# Editing a nanobody against a DUF488 domain-containing protein

The starting design is a 118-residue nanobody that sits against helices, loops and a little strand of its target, a DUF488 domain-containing protein. All structures and outcomes here come from computational prediction, and none was measured.

Target sequence: MVKIYTAQIAKWRKCKELGVPLIDTTVKSGIKTFAPSWDIVSRVKAGTLSEVGYTEQYLAMMRVSFSNNKEEWLALLRDNEAIAIACYCTAGKFCHRYLLVDYLVKVCEHFGIAYELCGEIQ

Starting nanobody: EVQLVESGGRLVRTGGSLRLSCAASGSTFSNYLMGWFRQAPGKEREVVALIFRRGRFTWHADFVKGRFTISRDNAKNTVYLQMNSLKPEDTAVYYCAALDTDLSKFYWGQGTQVTVSS

In silico complex, binder last:
């Protein structure tokens, strides 16, 4: 069973105290498998891509990522007792980390991996 | 495909409370990440709260944190938004949404008007 949290990158010390690996999914420093592209992040910041459009494009990227990196996705879920999906956004801002968690849950259910959603690390 | 119908929007006074409902029909409701969005005149639609398919895991935007609570009843195929301590800036059309992450597609209701007066 894997416990799935979300977190801000800034909460890395709290994740360490709890013994929960922080999974950096940011564009700049994060694991590319789970990160958004600079293109969609830039367009959202410029106001030329809506939150709805960002969601659709990020999830399309994750579908391709899963297809190309299936073993990495499954290892993340099978080899850890807990994970914290992290990005820079504050807890009150809409962020890809919530979308990624929903996708990870779908993967867990498809592959028979037990999971628990534990919420945002404060 | 899923069809969503919102209800419960009305005029309320500042400080008041209101509960919105969203009834879903068609596809399996439990397969969707559900949410409430809102759109004020002249502004883009913004996310208010999300609720995950199976758990009690929820997310709320900062501008409603502590005041609004999303919930779901999978037996009734219904999503709720409990709105407390309402402010004039909460005035908007509120939309229920279902996100199919496999298709990267939103399904939308037609919206329900919430108006908060001074």
């Amino acid at each position: 069973m894997v416990k799935i949290y979300t977190a801000q990158i800034a909460k890395w010390r709290k994740c360490k105290e709890l013994g929960v690996p922080l999974i950096d999914t940011t564009v700049k420093s994060g694991i590319k498998t789970f990160a958004p592209s600079w293109d969609i992040v830039s367009r959202v910041k410029a106001g030329t891509l809506s939150e709805v459009g960002y969601t659709e494009q990020y999830l399309a990227m994750m579908r391709v990522s899963f297809s190309n990196n299936k073993e990495e996705w499954l290892a993340l879920l099978r080899d850890n007792e807990a994970i914290a999906i992290a990005c820079y956004c504050t807890a009150g801002k809409f962020c890809h980390r919530y979308l990624l968690v929903d996708y990870l849950v779908k993967v867990c259910e498809h592959f028979g991996i037990a999971y628990e959603l534990c919420g945002e690390i404060q | 495909e899923v069809q969503l119908v919102e209800s419960g929007g009305r005029l309320v006074r500042t400080g008041g409370s209101l509960r919105l409902s969203c009834a879903a029909s068609g596809s399996t409701f439990s397969n969707y990440l559900m949410g409430w969005f809102r759109q004020a005149p002249g502004k883009e639609r913004e996310v208010v709260a999300l609720i995950f398919r199976r758990g009690r895991f929820t997310w709320h935007a900062d501008f409603v944190k502590g005041r609004f609570t999303i919930s779901r009843d999978n037996a009734k195929n219904t999503v709720y938004l409990q709105m407390n301590s309402l402010k004039p800036e909460d005035t908007a059309v509120y939309y229920c949404a279902a996100l199919d992450t496999d298709l990267s597609k939103f399904y939308w209701g037609q919206g329900t008007q919430v108006t908060v007066s001074s």

Numbering runs sequentially along each chain, without an antibody scheme. Of the nanobody's three binding loops, CDR1 touches target Asp102. CDR2 lays aromatic rings against target Tyr98, Val101 and Leu117 and points arginines at Glu109, while CDR3 reaches the helical residues around target Thr55, Leu59 and Lys106. The nanobody's framework also joins in, near target Val52 and Phe94.

## What happens with proline in place of Phe106?

The modelled interface deteriorates. Phe106, in the binder's CDR3, rests on target Val52 and Thr55, whereas the mutant cannot be placed reliably on the target. Proline removes the ring and constrains the backbone, and either change could be responsible.

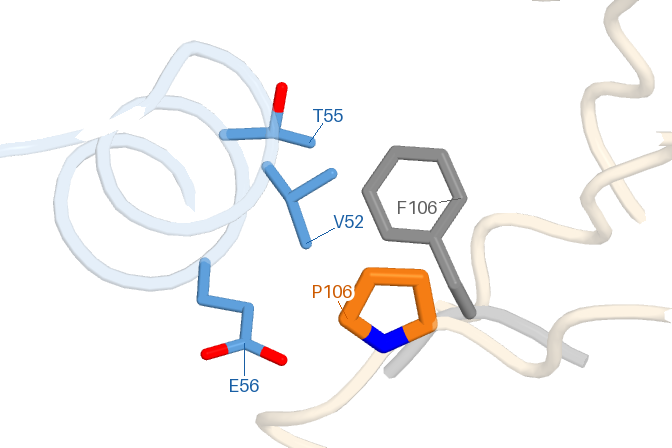
Proline (orange) in place of Phe106 (gray), with target Val52, Thr55 and Glu56 in blue. Only one of the repeated predictions is pictured each time, with dashes for its possible hydrogen bonds; a bond that most other predictions lack is treated as absent in the text.

## How does threonine fare in place of Asp100?

This mutant comes out behind the starting design in the prediction. Asp100, in CDR3, only grazes target Lys106, yet with threonine no dependable binding pose emerges. A negative charge near that lysine may matter more than the light contact suggests.

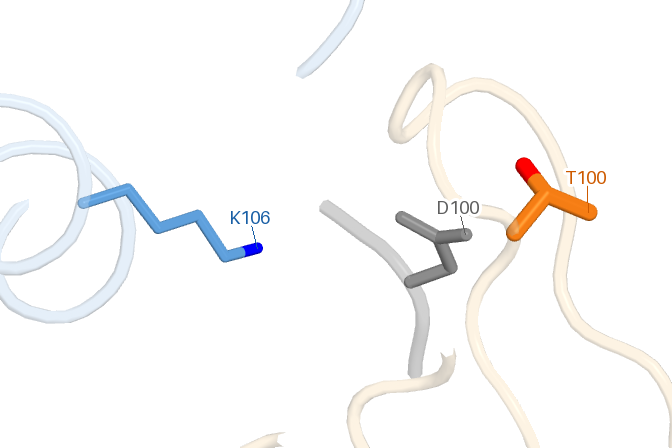
Threonine in place of Asp100, beside target Lys106.

## What does aspartate do in place of Arg53?

It is predicted to diminish binding. Arg53, in CDR2, leans on target Lys106 and forms a salt bridge, a pairing of opposite charges, with Glu109. The mutant's placement is uncertain, but reversing the charge plausibly turns that attraction into repulsion.

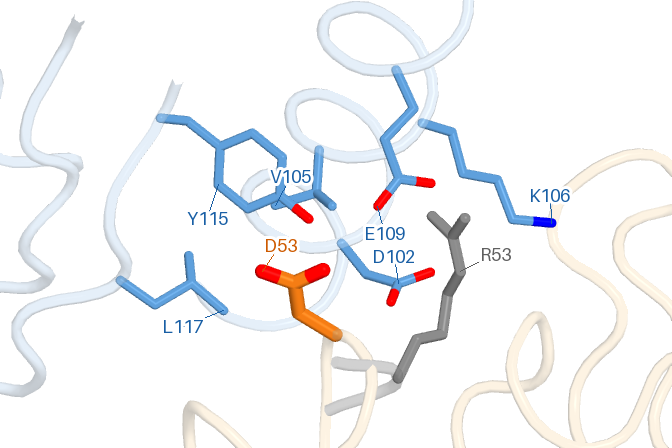
Aspartate in place of Arg53, laid onto the earlier design's pose, with target residues including Asp102, Lys106 and Glu109.

## What about histidine in place of Phe106?

The mutant is expected to be a weaker binder than the start. No trustworthy pose shows whether histidine takes over the contacts with target Val52 and Thr55. Its ring is smaller and more polar, which suggests that this CDR3 position needs hydrophobic surface.

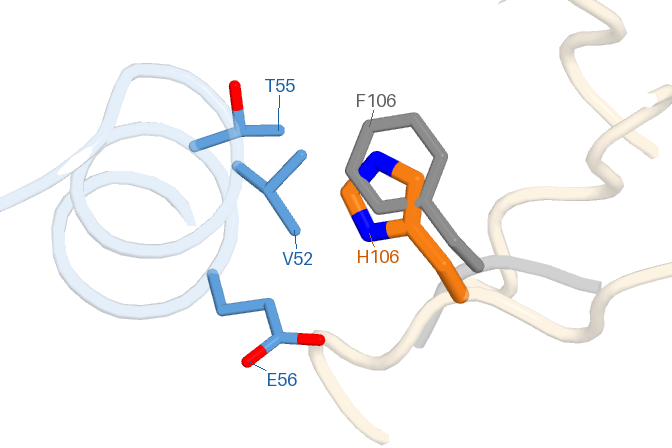
Histidine in place of Phe106, near target Val52, Thr55 and Glu56.

## What changes with tyrosine in place of Phe57?

The modelled interface deteriorates, so the start remains the best design so far. Phe57, in CDR2, lies against target Leu117 and Gly119. Tyrosine adds only a hydroxyl, but leaves the arrangement of the complex unclear. Perhaps there is no room for that group at the ring's tip.

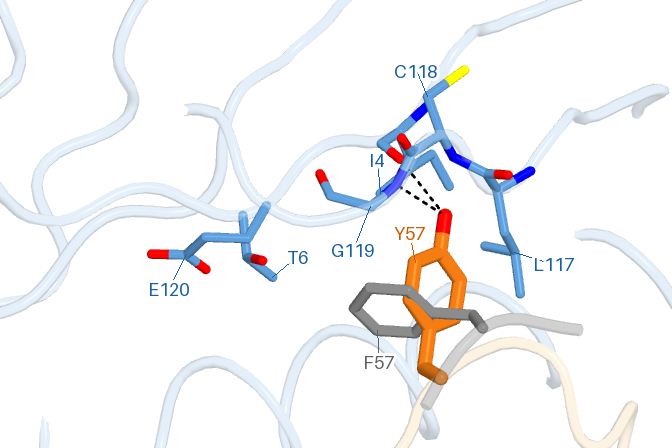
Tyrosine in place of Phe57, with target residues including Thr6, Leu117 and Gly119.

## How does alanine do in place of Ser104?

This edit is predicted to boost binding and is carried forward. Ser104, in CDR3, touches target Glu56 and hydrogen-bonds to the backbone of Ala60. Alanine gives up that bond and nestles against Glu56, Leu59 and Ala60, so a methyl group may suit this partly nonpolar surface better. The gain comes even though binder Arg53 and Thr101 stop resting on target Lys106, and Thr101 also leaves target Leu59.

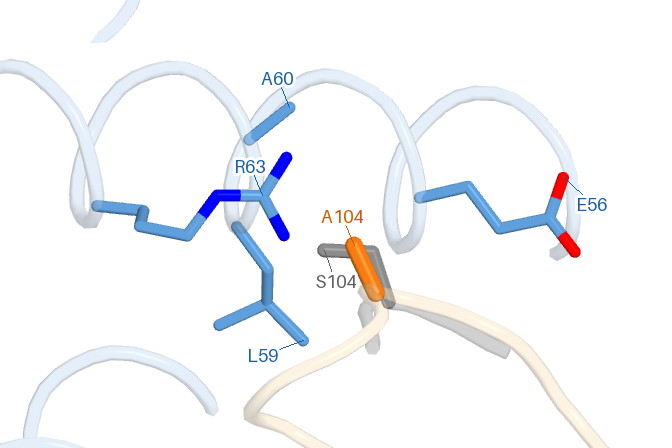
Alanine in place of Ser104, among target Glu56, Leu59, Ala60 and Arg63.

## What comes of isoleucine in place of Phe29?

The mutant comes out ahead in the prediction and becomes the best design so far. Neither side chain at this CDR1 position keeps a consistent contact with the target. Elsewhere, binder Thr101 regains target Leu59 and a hydrogen bond to target Asp102, while binder Arg53 approaches the like charge of target Lys106. The effect is presumably indirect, perhaps through how the loops sit.

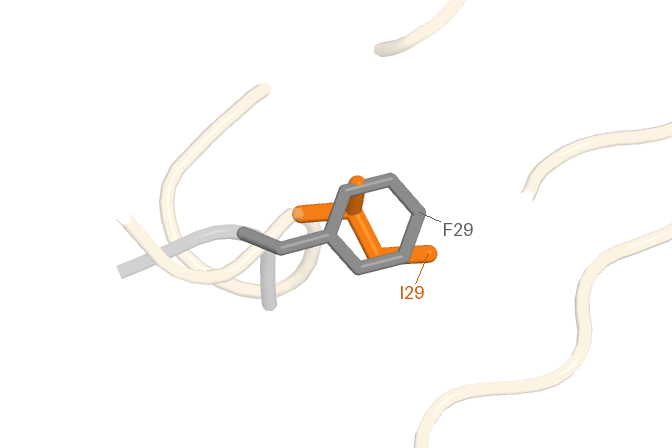
Isoleucine in place of Phe29, with no target residue close enough to be drawn.

## What does serine do in place of Thr101?

The modelled interface improves, and serine joins the retained edits. Like threonine, it touches target Leu59 and hydrogen-bonds to target Asp102, though in this model it no longer presses against that aspartate. Dropping a methyl group may ease the fit of CDR3, but the contacts alone do not explain the gain.

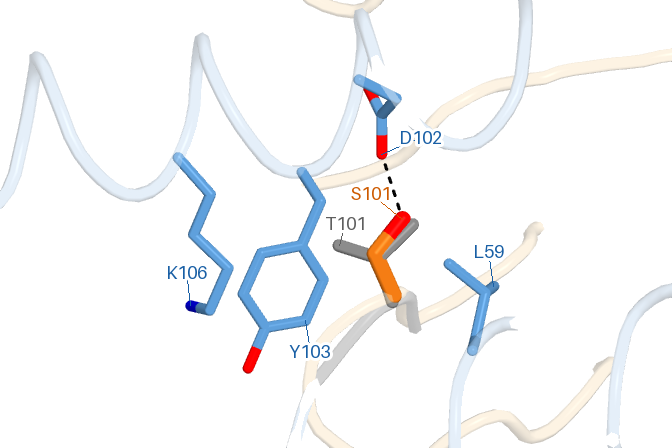
Serine in place of Thr101, with target Leu59, Asp102, Tyr103 and Lys106.

## How does methionine fare in place of Phe52?

The mutant is expected to be a much weaker binder than the best design so far. Phe52, in CDR2, spans target Tyr98, Val101 and Leu117, and methionine trades Leu117 for target Asp102. Binder Phe57 picks up target Cys118, but binder Trp59, Asp62 and Ser101 lose their hydrogen bonds to target Ala91, Gly92 and Asp102, respectively. The rigid ring may help seat the wider interface.

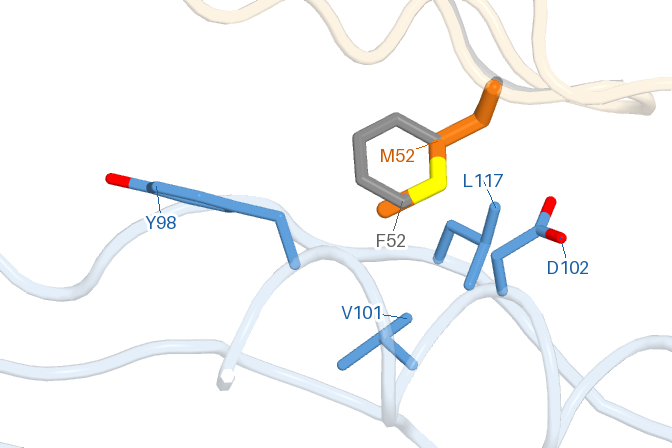
Methionine in place of Phe52, with target Tyr98, Val101, Asp102 and Leu117.

## What happens with leucine in place of Phe52?

It comes out behind in the prediction. Leucine reaches target Val101 and Asp102 but misses Tyr98 and Leu117. Binder Ser101 loses its hydrogen bond to target Asp102, while the backbone of binder Arg53 gains one. Being hydrophobic is apparently not enough here without phenylalanine's breadth.

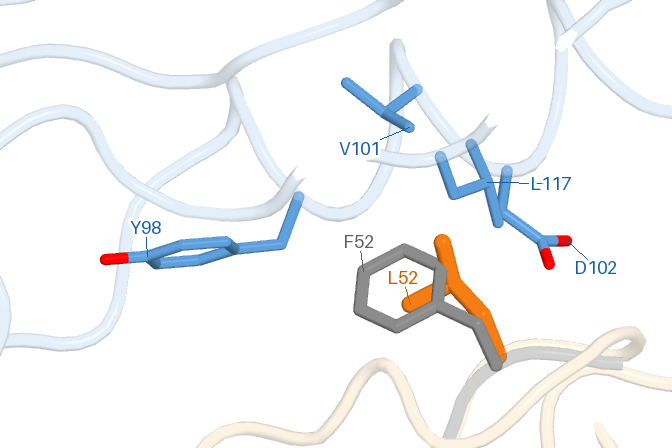
Leucine in place of Phe52, beside target Tyr98, Val101, Asp102 and Leu117.

## What about leucine in place of Phe106?

Predicted binding is about level, and Phe106 stays. Leucine keeps target Val52 and Thr55, although both this position and binder Ala104 lose touch with target Glu56. Arg45 in the binder's framework gains a contact with target Val52. Set beside proline and histidine, tried on the starting design, this suggests that hydrophobic bulk matters more than aromaticity.

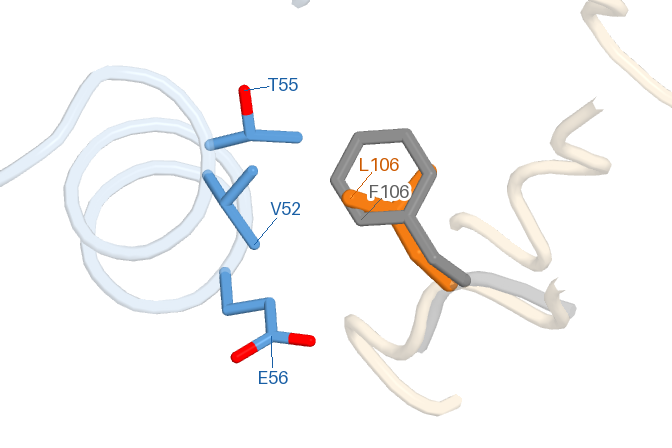
Leucine in place of Phe106, near target Val52, Thr55 and Glu56.

## What does lysine do in place of Leu99?

The modelled interface deteriorates sharply. The binder's Leu99, in CDR3, sits against target Thr55 and Leu59, and the mutant finds no convincing pose. A likely reason is the cost of burying a charge where a nonpolar side chain fits.

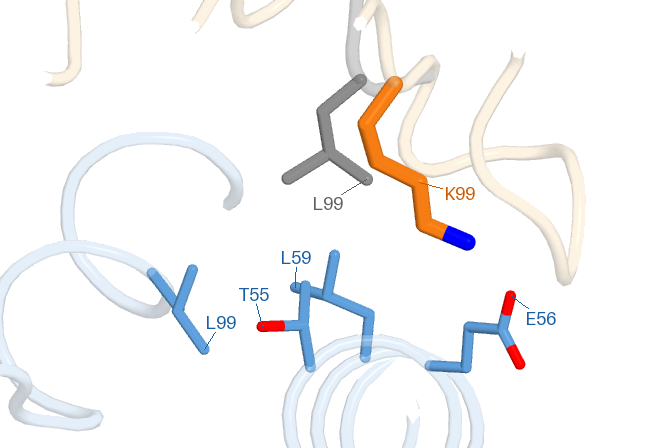
Lysine in place of binder Leu99, with the target's Thr55, Glu56, Leu59 and Leu99.

## What comes of proline in place of Arg54?

This edit is predicted to diminish binding greatly. Arg54, in CDR2, forms a salt bridge with target Glu109. Proline instead meets target Tyr115 and Leu117, and neighbouring Arg53 loses its contact with target Val105. Proline's restricted backbone may distort the loop.

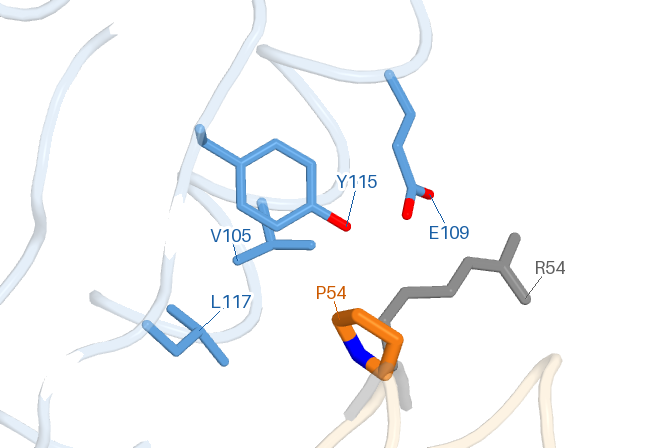
Proline in place of Arg54, with target Val105, Glu109, Tyr115 and Leu117.

## How does leucine do in place of Arg54?

A weaker binder is expected. Leucine gives up the salt bridge and only brushes target Glu109 and Tyr115. Binder Arg53 now pairs with Glu109, but the leucine itself probably leaves a greasy side chain with little to cover it.

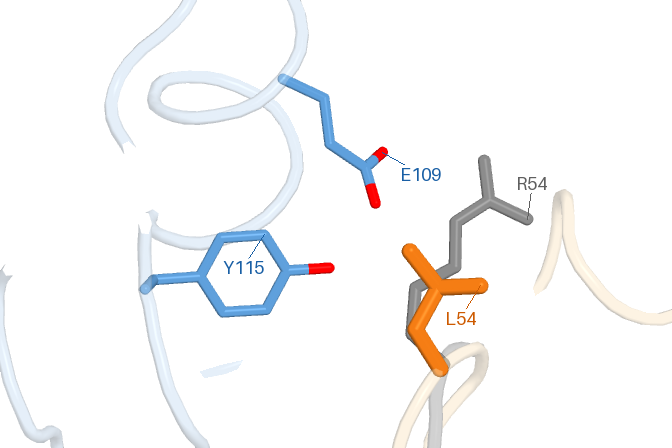
Leucine in place of Arg54, beside target Glu109 and Tyr115.

## What changes with histidine in place of Phe52?

The mutant comes out far behind in the prediction. Histidine hydrogen-bonds to target Asp102 and touches Val105 and Leu117, but abandons Tyr98 and Val101. Binder Arg53 also loses target Val105. Like methionine and leucine, histidine covers only part of phenylalanine's patch, which may account for all three setbacks, though not for why leucine suffers least.

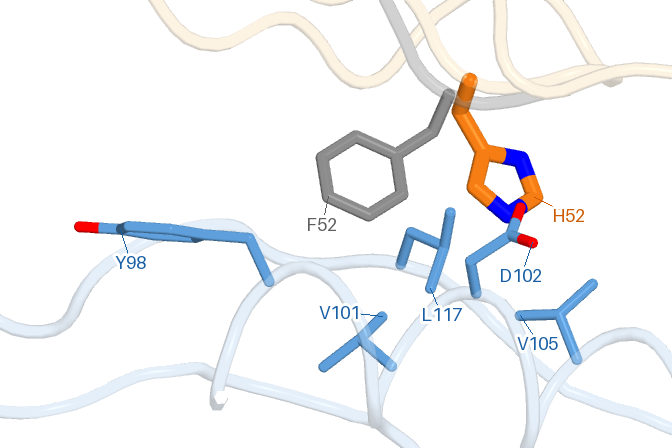
Histidine in place of Phe52, among target Tyr98, Val101, Asp102, Val105 and Leu117.

## What happens with aspartate in place of Arg54?

The modelled interface improves, making this the best design so far. Aspartate leaves target Glu109 and rests on Leu117, while binder Phe57 gains a contact with target Tyr98. The salt bridge from position 54 is therefore dispensable, and its loss alone cannot explain the proline and leucine results. A short polar residue may suit the loop's shape, or reduce the crowding of positive charge beside Arg53.

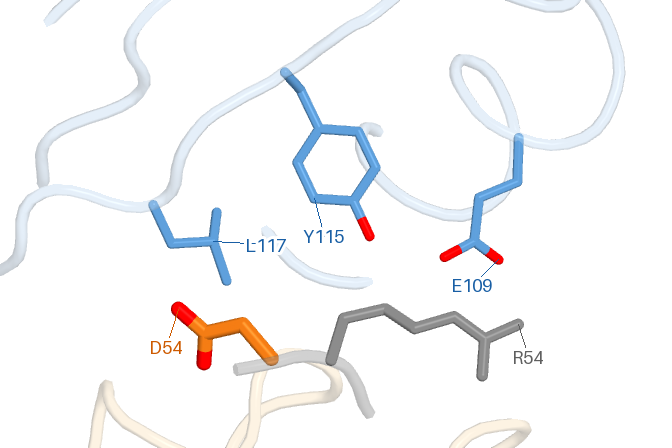
Aspartate in place of Arg54, with target Glu109, Tyr115 and Leu117.

## How does glutamine fare in place of Phe57?

The prediction is essentially unchanged, so Phe57 stays. The ring touches target Thr6, Tyr98, Leu117 and Gly119. Glutamine keeps Leu117 and Gly119 and adds a hydrogen bond to the Leu117 backbone, which may offset the lost contacts. Its flexibility could let it place a polar group in a way that tyrosine, tried on the starting design, cannot.

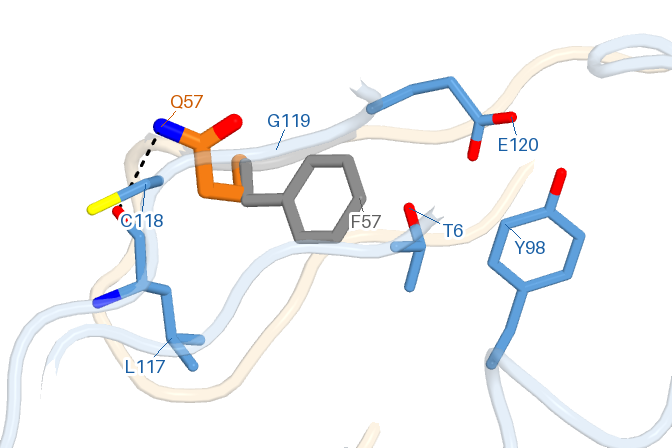
Glutamine in place of Phe57, with target residues including Thr6, Tyr98, Leu117 and Gly119.

## Ile29, Asp54, Ser101 and Ala104 together

The best design overall has isoleucine in place of Phe29, aspartate in place of Arg54, serine in place of Thr101 and alanine in place of Ser104. It is expected to be a much stronger binder than the start, and its interface is predicted with confidence.

Final sequence: EVQLVESGGRLVRTGGSLRLSCAASGSTISNYLMGWFRQAPGKEREVVALIFRDGRFTWHADFVKGRFTISRDNAKNTVYLQMNSLKPEDTAVYYCAALDSDLAKFYWGQGTQVTVSS

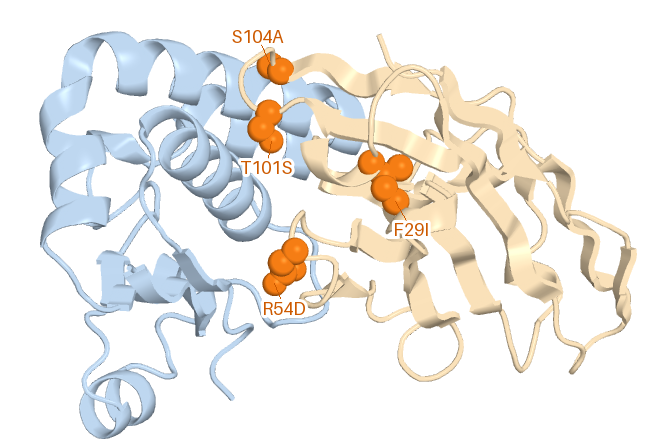
The whole final complex, with the target pale blue, the binder pale orange and the side chains that differ from the start as orange spheres.

## What this target wants from a binder

In CDR2, the predictions favor phenylalanine at position 52, spanning target Tyr98, Val101 and Leu117. They favor arginine at 53, which in the final model forms salt bridges with target Asp102 and Glu109, and aspartate at 54. Position 57 accepts phenylalanine or glutamine. The binder's Trp59 lies along the target loop from Ala91 to Phe94, although no edit tests its importance.

In CDR3, they favor hydrophobic side chains against target Val52, Thr55 and Leu59: leucine at 99, and phenylalanine or leucine at 106. Small residues do well in between, with serine at 101 and alanine at 104, while Asp100 ends up paired with target Lys106. Away from the contact surface, isoleucine is preferred at 29.

The predictions argue against proline at 54 or 106, histidine at 52 or 106, methionine or leucine at 52, leucine at 54 and tyrosine at 57. Charge needs particular care: they disfavor adding it at 99, removing it at 100 and reversing it at 53, even though the same reversal is favored next door at 54.